Designing an antibody against a BlaI/MecI/CopY family regulator

How does an antibody grip a surface where oily and charged groups sit side by side? This site, on a BlaI/MecI/CopY family transcriptional regulator from the Bacillus cereus group, mixes aromatic rings with acidic, basic and small polar side chains. A binder has to cover the nonpolar parts while finding partners for the polar groups it takes away from water.

Target sequence: MGNKQTKLTEREHKVLSFISYGKENAITVKDIIAVIGGTDEEIRAIVRRLIEKHGYLVGSSNRIGRSGYYRPETNEEKAEAVSKLEKRAAEILKRANIMRNLPL

Starting antibody Fv: VH: QVQLVQSGAEVKKPGSSVKVSCKASGYTFTDHDMHWVRQAPGQGLEWIGVINLEYGTEAYNQKFKGRATITADKSTSTAYMELSSLRSEDTAVYYCARHAKRGRKRILYLDVWGQGTLVTVSS VL: QIQLTQSPSSLSASVGDRVTITCSASSSVNYMYWYQQKPGKAPKAWIYKTSNLESGVPSRFSGSGSGTDYTLTISSLQPEDFATYYCQQAAGPLFTFGGGTKVEIK

This is the structural model for those sequences.
């Protein structure tokens, strides 16, 4: 049965195949584009759909000199990946609240 | 026990194609990506491309995109690399090599190599 | 794509000498990998993830480095160590090899 119960497009399948297990194996959007072409926007949208539509666990790494996507191997890596998304969401909400209170 | 056995040497004319085979044994064929690397006489190693056998996807060195085609037959545990529009510069030993793995985690190197296939392109 | 420059391209040394081979990447990489190749033979995996020796590799070999600069060192060269050594890195599925360093015994 496994975690692939939804049908992936050909491009979604290709992107997933290049995202490896382990934070140390993170692949950048630039390197994915080097293999399959496309834009930064398209690749990021595909990763979002892999998570939200297709139920794949994908984290991001912010290592110095290299950021990218990986598949978490441990509950610690999963928790770290989730926490990064939560922190980003909190920063976005904080900015929206500041904007709400600014004059025209 | 883990073994990659390649097809025999070939002599080809310029403009033709060659297809090299690589039969795997001693492990589950679809568990490991398969790479192709060549080495011209007296020269270094040149990466050609890879097939991810779990997902059936390929990636190529841009130099070979459009000329190299990597395929596999899961039923015979055999990978293939075809190079078209051959030139004298394509004279080389062609290797298949297995992508290393520890559990589900890829280790980004080639742990098992085939014996090599000499392809000679001459008029 | 990342380019790897090995130095020197060849060297000649005596049994017992300390030999150092360098591999420089055009941009930062996470790990370096090394292969040994003897004439007429396929390459063998030698050092993985920068500093880990493959099974059967003698302890006189070591690997180190980070960022763009990596080394393979043989602490006391033996006659069986004459070979060509290649460094390699990967960016996802995309592999790159260095040009090789040929080690010859005097």
């Amino acid at each position: 049965m496994g975690n692939k119960q939804t049908k992936l497009t050909e491009r979604e399948h290709k992107v997933l195949s290049f995202i490896s297990y382990g934070k140390e194996n993170a692949i950048t959007v630039k390197d994915i584009i080097a293999v399959i072409g496309g834009t930064d926007e398209e690749i990021r949208a595909i990763v979002r759909r892999l998570i939200e539509k297709h139920g794949y666990l994908v984290g991001s790494s912010n290592r110095i000199g290299r950021s990218g996507y990986y598949r978490p191997e441990t509950n610690e890596e999963k928790a770290e990946a989730v926490s990064k998304l939560e922190k980003r969401a909190a920063e976005i909400l904080k900015r929206a609240n500041i904007m709400r209170n600014l004059p025209l | 026990q883990v073994q990659l056995v390649q097809s025999g040497a070939e002599v080809k004319k310029p403009g033709s194609s060659v297809k090299v085979s690589c039969k795997a044994s001693g492990y589950t064929f679809t568990d490991h990506d398969m790479h192709w690397v060549r080495q011209a006489p007296g020269q270094g190693l040149e990466w050609i491309g890879v097939i991810n056998l779990e997902y059936g996807t390929e990636a190529y060195n841009q130099k070979f995109k459009g000329r190299a085609t990597i395929t596999a037959d899961k039923s015979t545990s055999t990978a293939y690399m075809e190079l078209s529009s051959l030139r004298s510069e394509d004279t080389a030993v062609y290797y298949c090599a297995r992508h290393a793995k520890r559990g589900r985690k890829r280790i980004l190197y080639l742990d098992v190599w085939g014996q090599g296939t000499l392809v000679t392109v001459s008029s | 794509q990342i380019q790897l420059t090995q130095s020197p391209s060849s060297l000649s040394a005596s049994v017992g000498d300390r030999v150092t081979i360098t591999c420089s990447a055009s941009s930062s990489v996470n790990y370096m990998y090394w292969y040994q190749q003897k004439p007429g033979k396929a390459p063998k995996a030698w050092i993985y993830k920068t500093s880990n020796l493959e099974s059967g590799v003698p302890s006189r070999f070591s690997g180190s480095g980070s960022g763009t600069d990596y080394t393979l060192t043989i602490s006391s060269l033996q006659p069986e160590d004459f070979a060509t050594y290649y460094c390699q890195q990967a960016a996802g599925p995309l592999f790159t090899f260095g040009g090789g360093t040929k080690v010859e015994i005097k």

All structures here, and all verdicts on binding, are computed rather than measured. Numbering runs sequentially along each chain. Antibody residues are marked heavy or light, and unmarked residues belong to the target. Each candidate is made from the current lead, initially the starting antibody, and compared with it.

How does predicted binding shift, if at all, with heavy N52L in CDR-H2?

Result: It shifts sharply upward, and this candidate becomes the current lead. The asparagine hydrogen-bonds to the backbone of Ser17, whereas leucine lies against Ser17 and Phe18. Covering that aromatic ring plausibly outweighs the lost bond, though new hydrogen bonds from heavy Arg106 to Ser17 and Ser20 may also help.

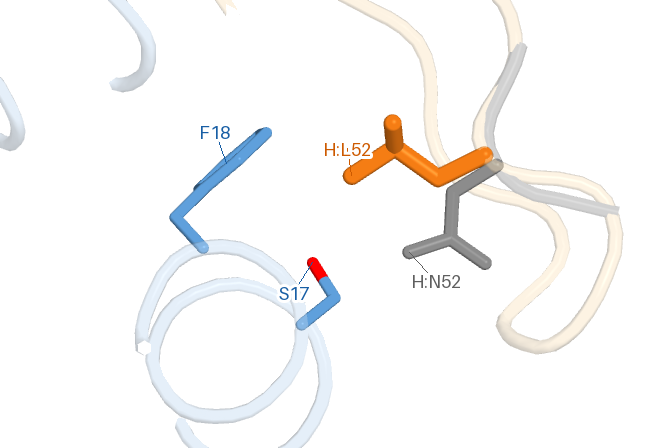
Heavy N52L is shown beside Ser17 and Phe18, with the old side chain gray, the new one orange and target residues blue. Here and below, any dashes link polar atoms that lie close in one sampled model; the text goes by what most predictions agree on, which may be fewer bonds.

Can a candidate with heavy K105H in CDR-H3, plus light A91S and G92P in CDR-L3, out-bind the current lead?

Result: Yes, it is predicted to, and all three mutations carry forward. Histidine trades the lysine's salt bridges with Glu24 and Glu73 for hydrogen bonds to both and to Asn25. The new light residues only graze the target, but the gain cannot be assigned to any one mutation.

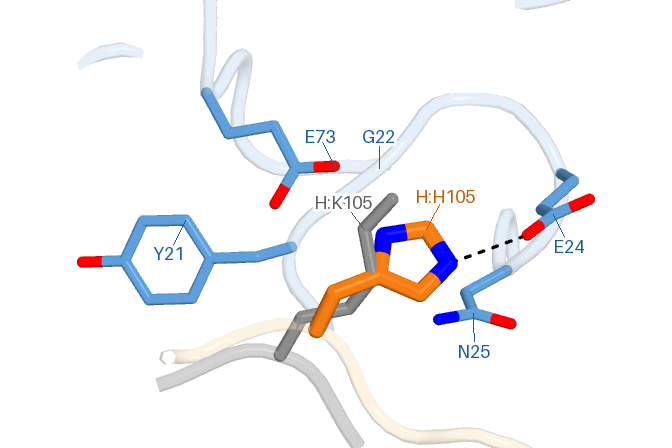
Heavy K105H is shown with Tyr21, Gly22, Glu24, Asn25 and Glu73.

What do heavy R104M and L108F, both in CDR-H3, do to affinity?

Result: They greatly reduce predicted affinity, so the lead stands. Methionine still rests on Tyr21 but loses the arginine's hydrogen bond to it, while phenylalanine presses closer to Asn25 than leucine does. The missing bond is a reasonable suspect, although either mutation could be responsible.

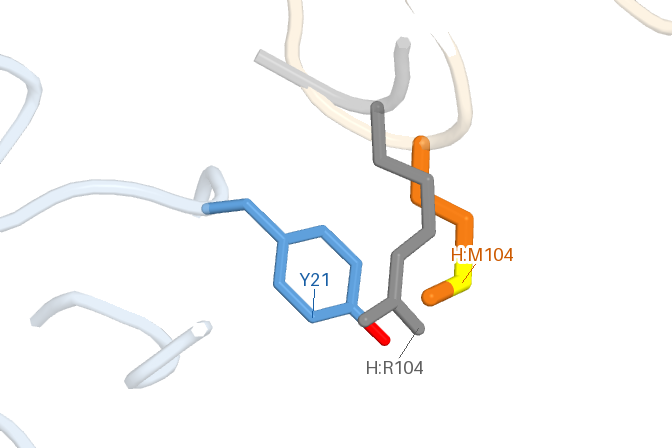
Heavy R104M is shown beside Tyr21.

Which way, if any, does binding move with heavy Y55K in CDR-H2 and light Y31I in CDR-L1?

Result: Predicted binding falls steeply, and the complex cannot be modelled reliably. In the lead, heavy Tyr55 lies against His13 and Ser17 and hydrogen-bonds to Arg71, while light Tyr31 bonds to Glu24. A lysine near Arg71 might be repelled, but that remains conjecture.

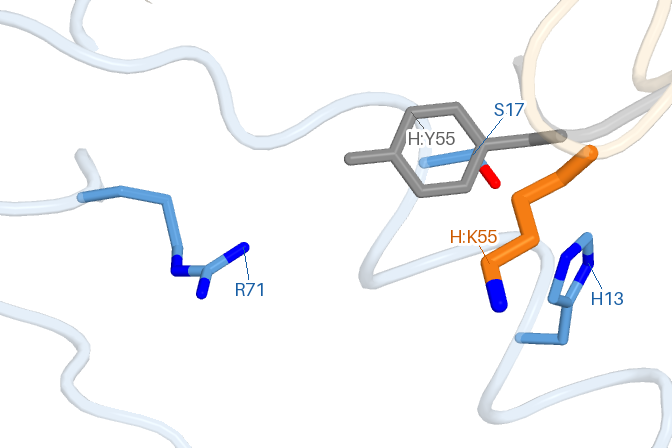
Heavy Y55K is shown with His13, Ser17 and Arg71.

Can heavy L52F and E58L in CDR-H2, with heavy R106H in CDR-H3, beat the current lead?

Result: No, the candidate is predicted to fall far short, with no dependable bound structure. It replaces heavy Leu52 at Phe18, heavy Arg106 at Ser20 and the peripheral heavy Glu58 together, so their effects cannot be separated.

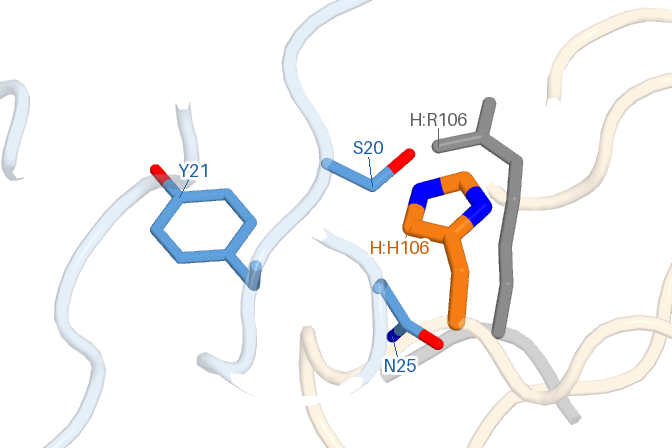
Heavy R106H is shown with Ser20, Tyr21 and Asn25.

What does heavy R106S alone do to affinity?

Result: It cuts predicted affinity severely. Serine keeps the backbone hydrogen bond to Asn25, but the bond to Ser20 disappears, as does the backbone bond from heavy Tyr55 to His13. Arginine's long reach appears to matter here.

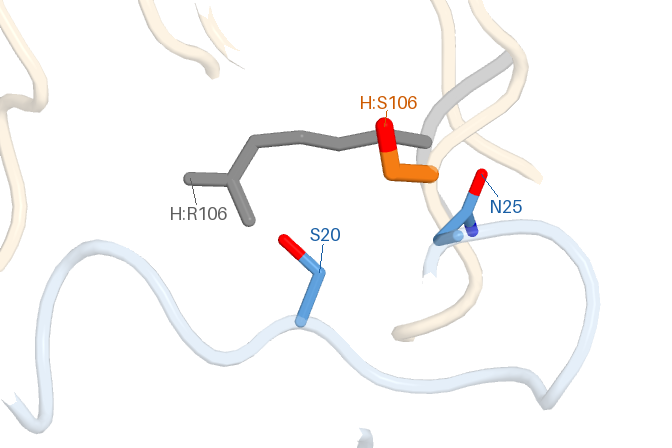
Heavy R106S is shown with Ser20 and Asn25.

How does binding respond to heavy L52F with heavy R104Y?

Result: Computed binding drops a long way, and the antibody's placement becomes uncertain. Aromatic rings may fit poorly where leucine meets Ser17 and Phe18, or where arginine meets Tyr21, but there are no trustworthy new contacts to settle this.

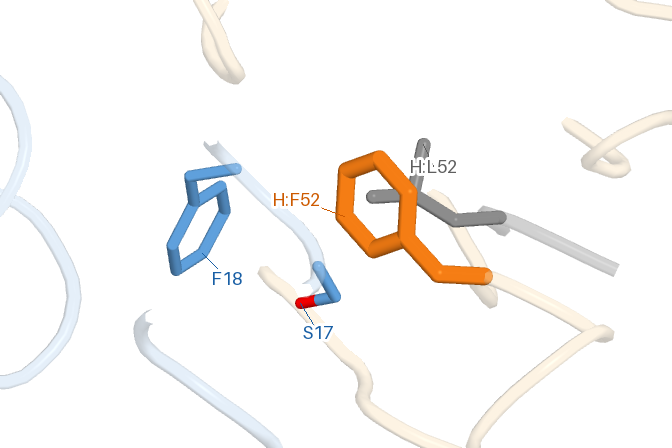
Heavy L52F is shown with Ser17 and Phe18.

Can heavy T57I in CDR-H2, paired with heavy H105S, out-bind the current lead?

Result: No, its predicted binding is far weaker, and no convincing complex emerges. Isoleucine lacks the hydroxyl that lets threonine's side chain hydrogen-bond near Ser17, and serine may be too short to span Glu24 and Glu73 as histidine does.

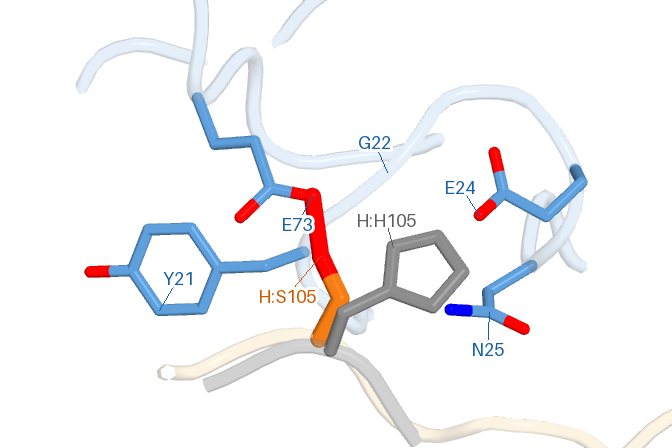
Heavy H105S is shown with Tyr21, Gly22, Glu24, Asn25 and Glu73.

What does light Y31F do to affinity?

Result: It leaves predicted affinity about the same, and the lead is unchanged. Removing the hydroxyl ends the hydrogen bond to Glu24, but the ring rests against that residue instead. The bond seems dispensable, perhaps because water serves the glutamate equally well.

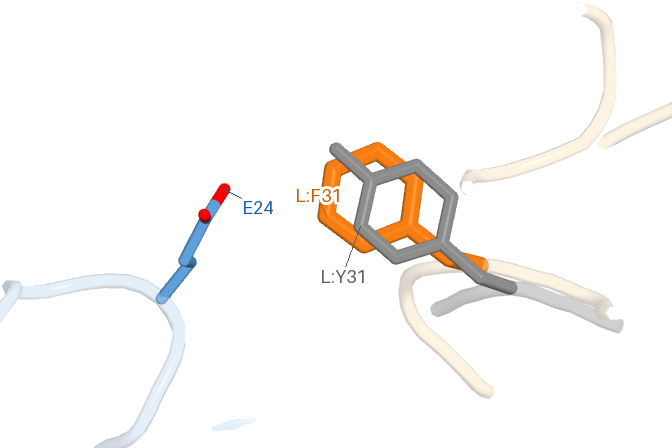
Light Y31F is shown beside Glu24.

Does binding shift with heavy Y55D and H105R?

Result: It shifts far downward in the prediction. Arginine forms salt bridges with Glu24, Glu73 and Glu77. Aspartate, however, loses the tyrosine's bonds to His13 and Arg71 and bonds to Ser17, while heavy Thr57 loses hold of Lys14 and Ser17. Whichever mutation is at fault, added salt bridges do not guarantee a better design.

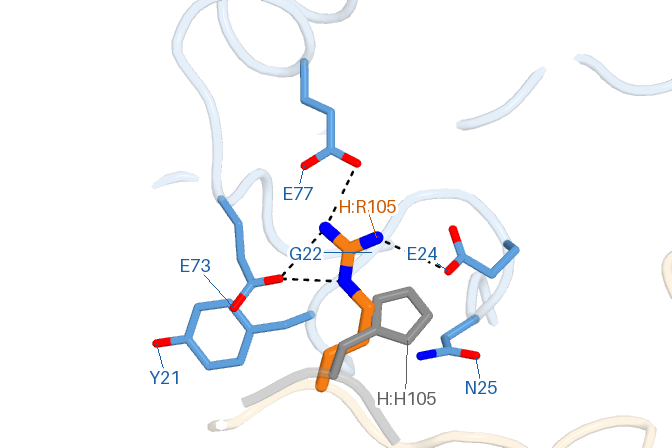
Heavy H105R is shown with target residues including Tyr21, Glu24, Glu73 and Glu77.

Can heavy L52N and H105K, together with light Y31F, overtake the current lead?

Result: No, they are predicted to bind much more weakly. Lysine regains its salt bridges, but asparagine returns to the Ser17 backbone, and Phe18 loses its packing with heavy positions 52 and 59. Since light Y31F is neutral alone, the heavy reversions are the likelier cause.

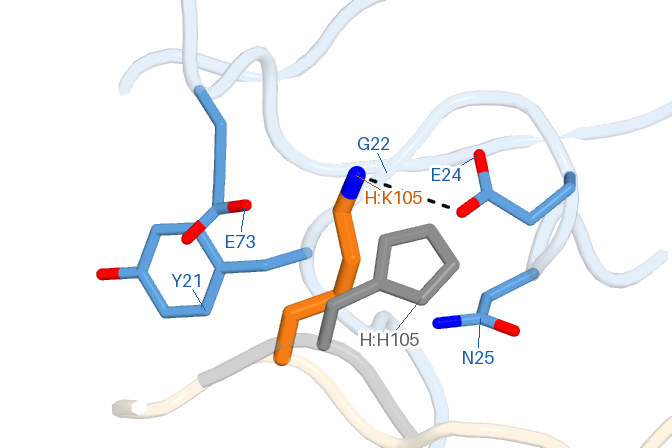
Heavy H105K is shown with Tyr21, Gly22, Glu24, Asn25 and Glu73.

What happens to affinity with heavy A59M in CDR-H2 and heavy R104F?

Result: Expected affinity is much lower, and the bound arrangement is unreliable. The lead's small alanine sits against Phe18 and Val35, where methionine may be crowded. Phenylalanine's side chain also cannot reproduce the arginine's hydrogen bond to Tyr21.

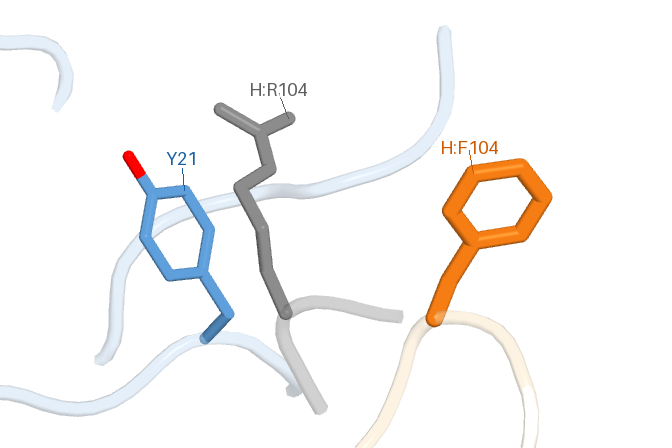
Heavy R104F is shown beside Tyr21, with the variant laid onto the earlier design's pose.

How does binding shift, if at all, with heavy L108Y and light Y31F?

Result: Predicted binding shifts upward, and both mutations enter the current lead. Where leucine only brushes Asn25, tyrosine lies against it and hydrogen-bonds to Ser20. Light Phe31 again rests on Glu24, and its earlier tie suggests that heavy Tyr108 supplies the gain.

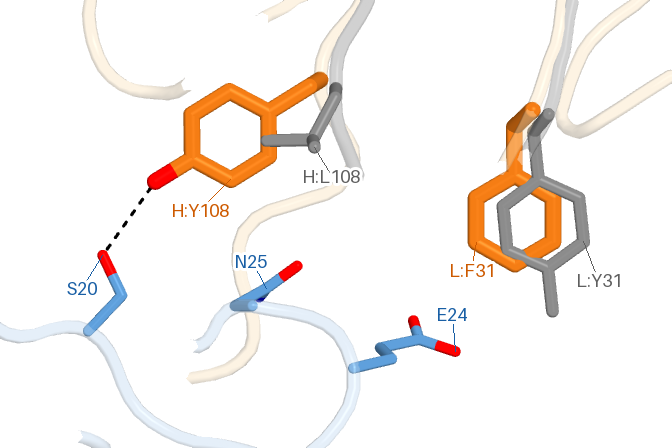
Heavy L108Y and light Y31F are shown with Ser20, Glu24 and Asn25.

Can heavy E58Y and Y108N, with light P93F in CDR-L3, out-bind this lead?

Result: No, the prediction is roughly a tie, so none is kept. Heavy position 58 stays at the fringe, and heavy Asn108 hydrogen-bonds to Asn25 instead of Ser20. Light Phe93 keeps contact with Phe18 and exchanges Val35 for Ile27, while light Leu94 takes up Val35.

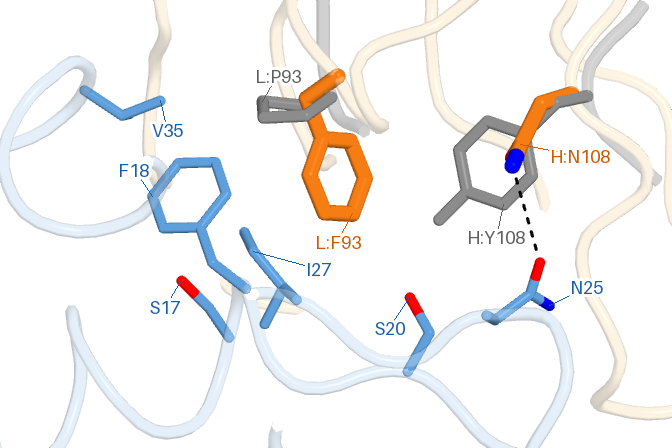
Light P93F and heavy Y108N are shown with Ser17, Phe18, Ser20, Asn25, Ile27 and Val35.

What do heavy L52F, Y55W and Y108T do to affinity?

Result: They lower predicted affinity drastically, leaving no credible pose. Two residues beside Ser17 grow larger, and the tyrosine reaching Ser20 is gone. Every candidate carrying heavy Phe52 has fared badly, which suggests crowding, though each has other mutations too.

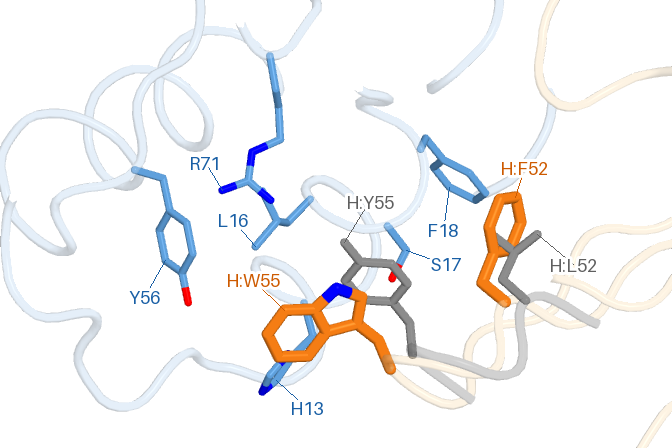
Heavy Y55W and L52F are shown with His13, Leu16, Ser17, Phe18, Tyr56 and Arg71.

Does binding move with just heavy L52N and H105K?

Result: Modelled binding moves sharply down. Asparagine again gives up Phe18 for the Ser17 backbone, and lysine replaces the histidine's hydrogen bonds with a salt bridge to Glu73. Given the large effect of heavy N52L alone, losing leucine could explain this, so the histidine's own worth stays uncertain.

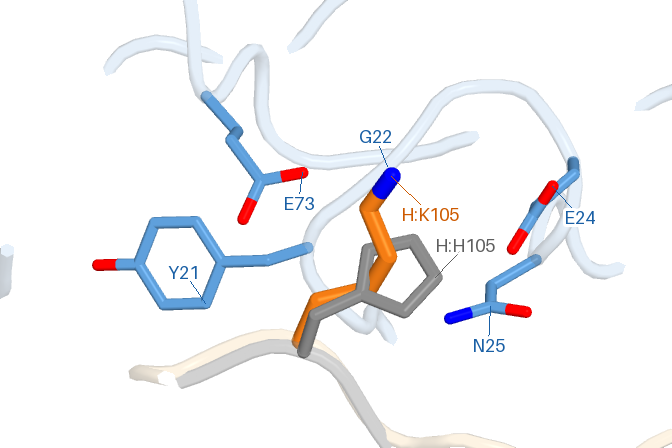
Heavy H105K is shown among Tyr21, Gly22, Glu24, Asn25 and Glu73.

Can light P93M out-bind the current lead?

Result: No, it falls far short in the prediction. Methionine keeps Phe18 but cedes Val35 to light Leu94, and light Phe31 loses its packing against Glu24. The tied candidate with light Phe93 also gives up proline and its Val35 contact, so those losses are an incomplete explanation. Phenylalanine may compensate by reaching Ile27.

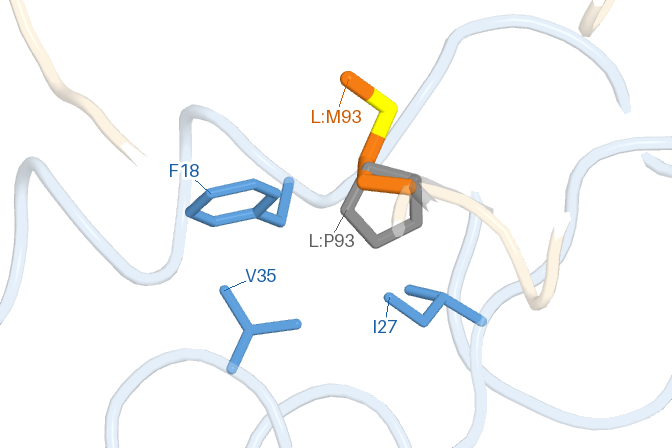
Light P93M is shown with Phe18, Ile27 and Val35.

What does heavy Y108N do to affinity on its own?

Result: It leaves predicted affinity essentially alone, and the lead keeps its tyrosine. Asparagine swaps the Ser20 bond and the packing against Asn25 for a hydrogen bond to Asn25. Either way of engaging this polar loop appears adequate.

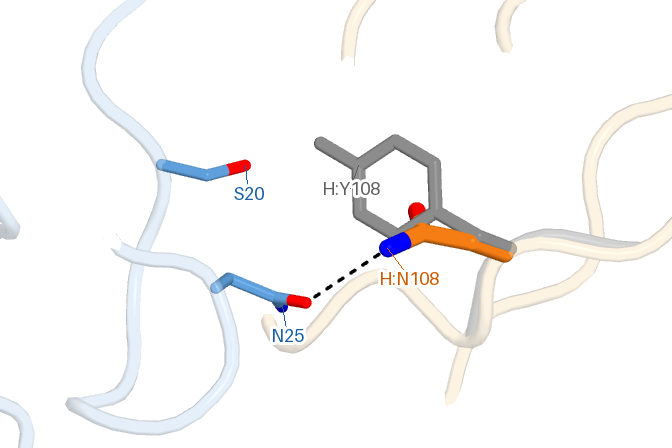
Heavy Y108N is shown with Ser20 and Asn25.

The best design overall carries heavy N52L, K105H and L108Y with light Y31F, A91S and G92P. It is predicted to bind far better than the starting antibody, and its interface is modelled with confidence.

Final sequence: VH: QVQLVQSGAEVKKPGSSVKVSCKASGYTFTDHDMHWVRQAPGQGLEWIGVILLEYGTEAYNQKFKGRATITADKSTSTAYMELSSLRSEDTAVYYCARHAKRGRHRIYYLDVWGQGTLVTVSS VL: QIQLTQSPSSLSASVGDRVTITCSASSSVNFMYWYQQKPGKAPKAWIYKTSNLESGVPSRFSGSGSGTDYTLTISSLQPEDFATYYCQQASPPLFTFGGGTKVEIK

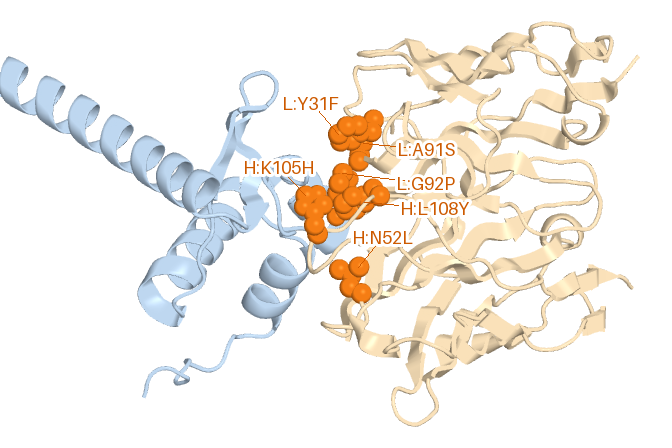
The whole final complex is shown with the target pale blue, the antibody pale orange and side chains that differ from the start as orange spheres.

So what does this target want from a binder? Along the helix from His13 to Phe18, the predictions favor a close, moderately sized nonpolar fit, most clearly from heavy Leu52 over Ser17 and Phe18. They also favor keeping heavy Tyr55, which reaches Arg71, heavy Thr57 at Ser17 and the small heavy Ala59 at Phe18, although those three are changed only in combinations. Light Pro93 covers Phe18 and Val35, with phenylalanine tolerated there in one combination.

Around the loop from Ser20 to Asn25, the predictions favor hydrogen-bonding side chains with enough reach: arginine at heavy 106, and tyrosine or asparagine at heavy 108. Less direct evidence supports heavy Arg104 at Tyr21 and heavy His105 between Glu24 and Glu73. Light Lys49 supplies a salt bridge to Glu24, and light 31 accepts tyrosine or phenylalanine.

The predictions argue against asparagine at heavy 52, serine at heavy 106 and methionine at light 93. More tentatively, they disfavor extra bulk at heavy 52 or 59, a charge at heavy 55, and replacing the arginine at heavy 104.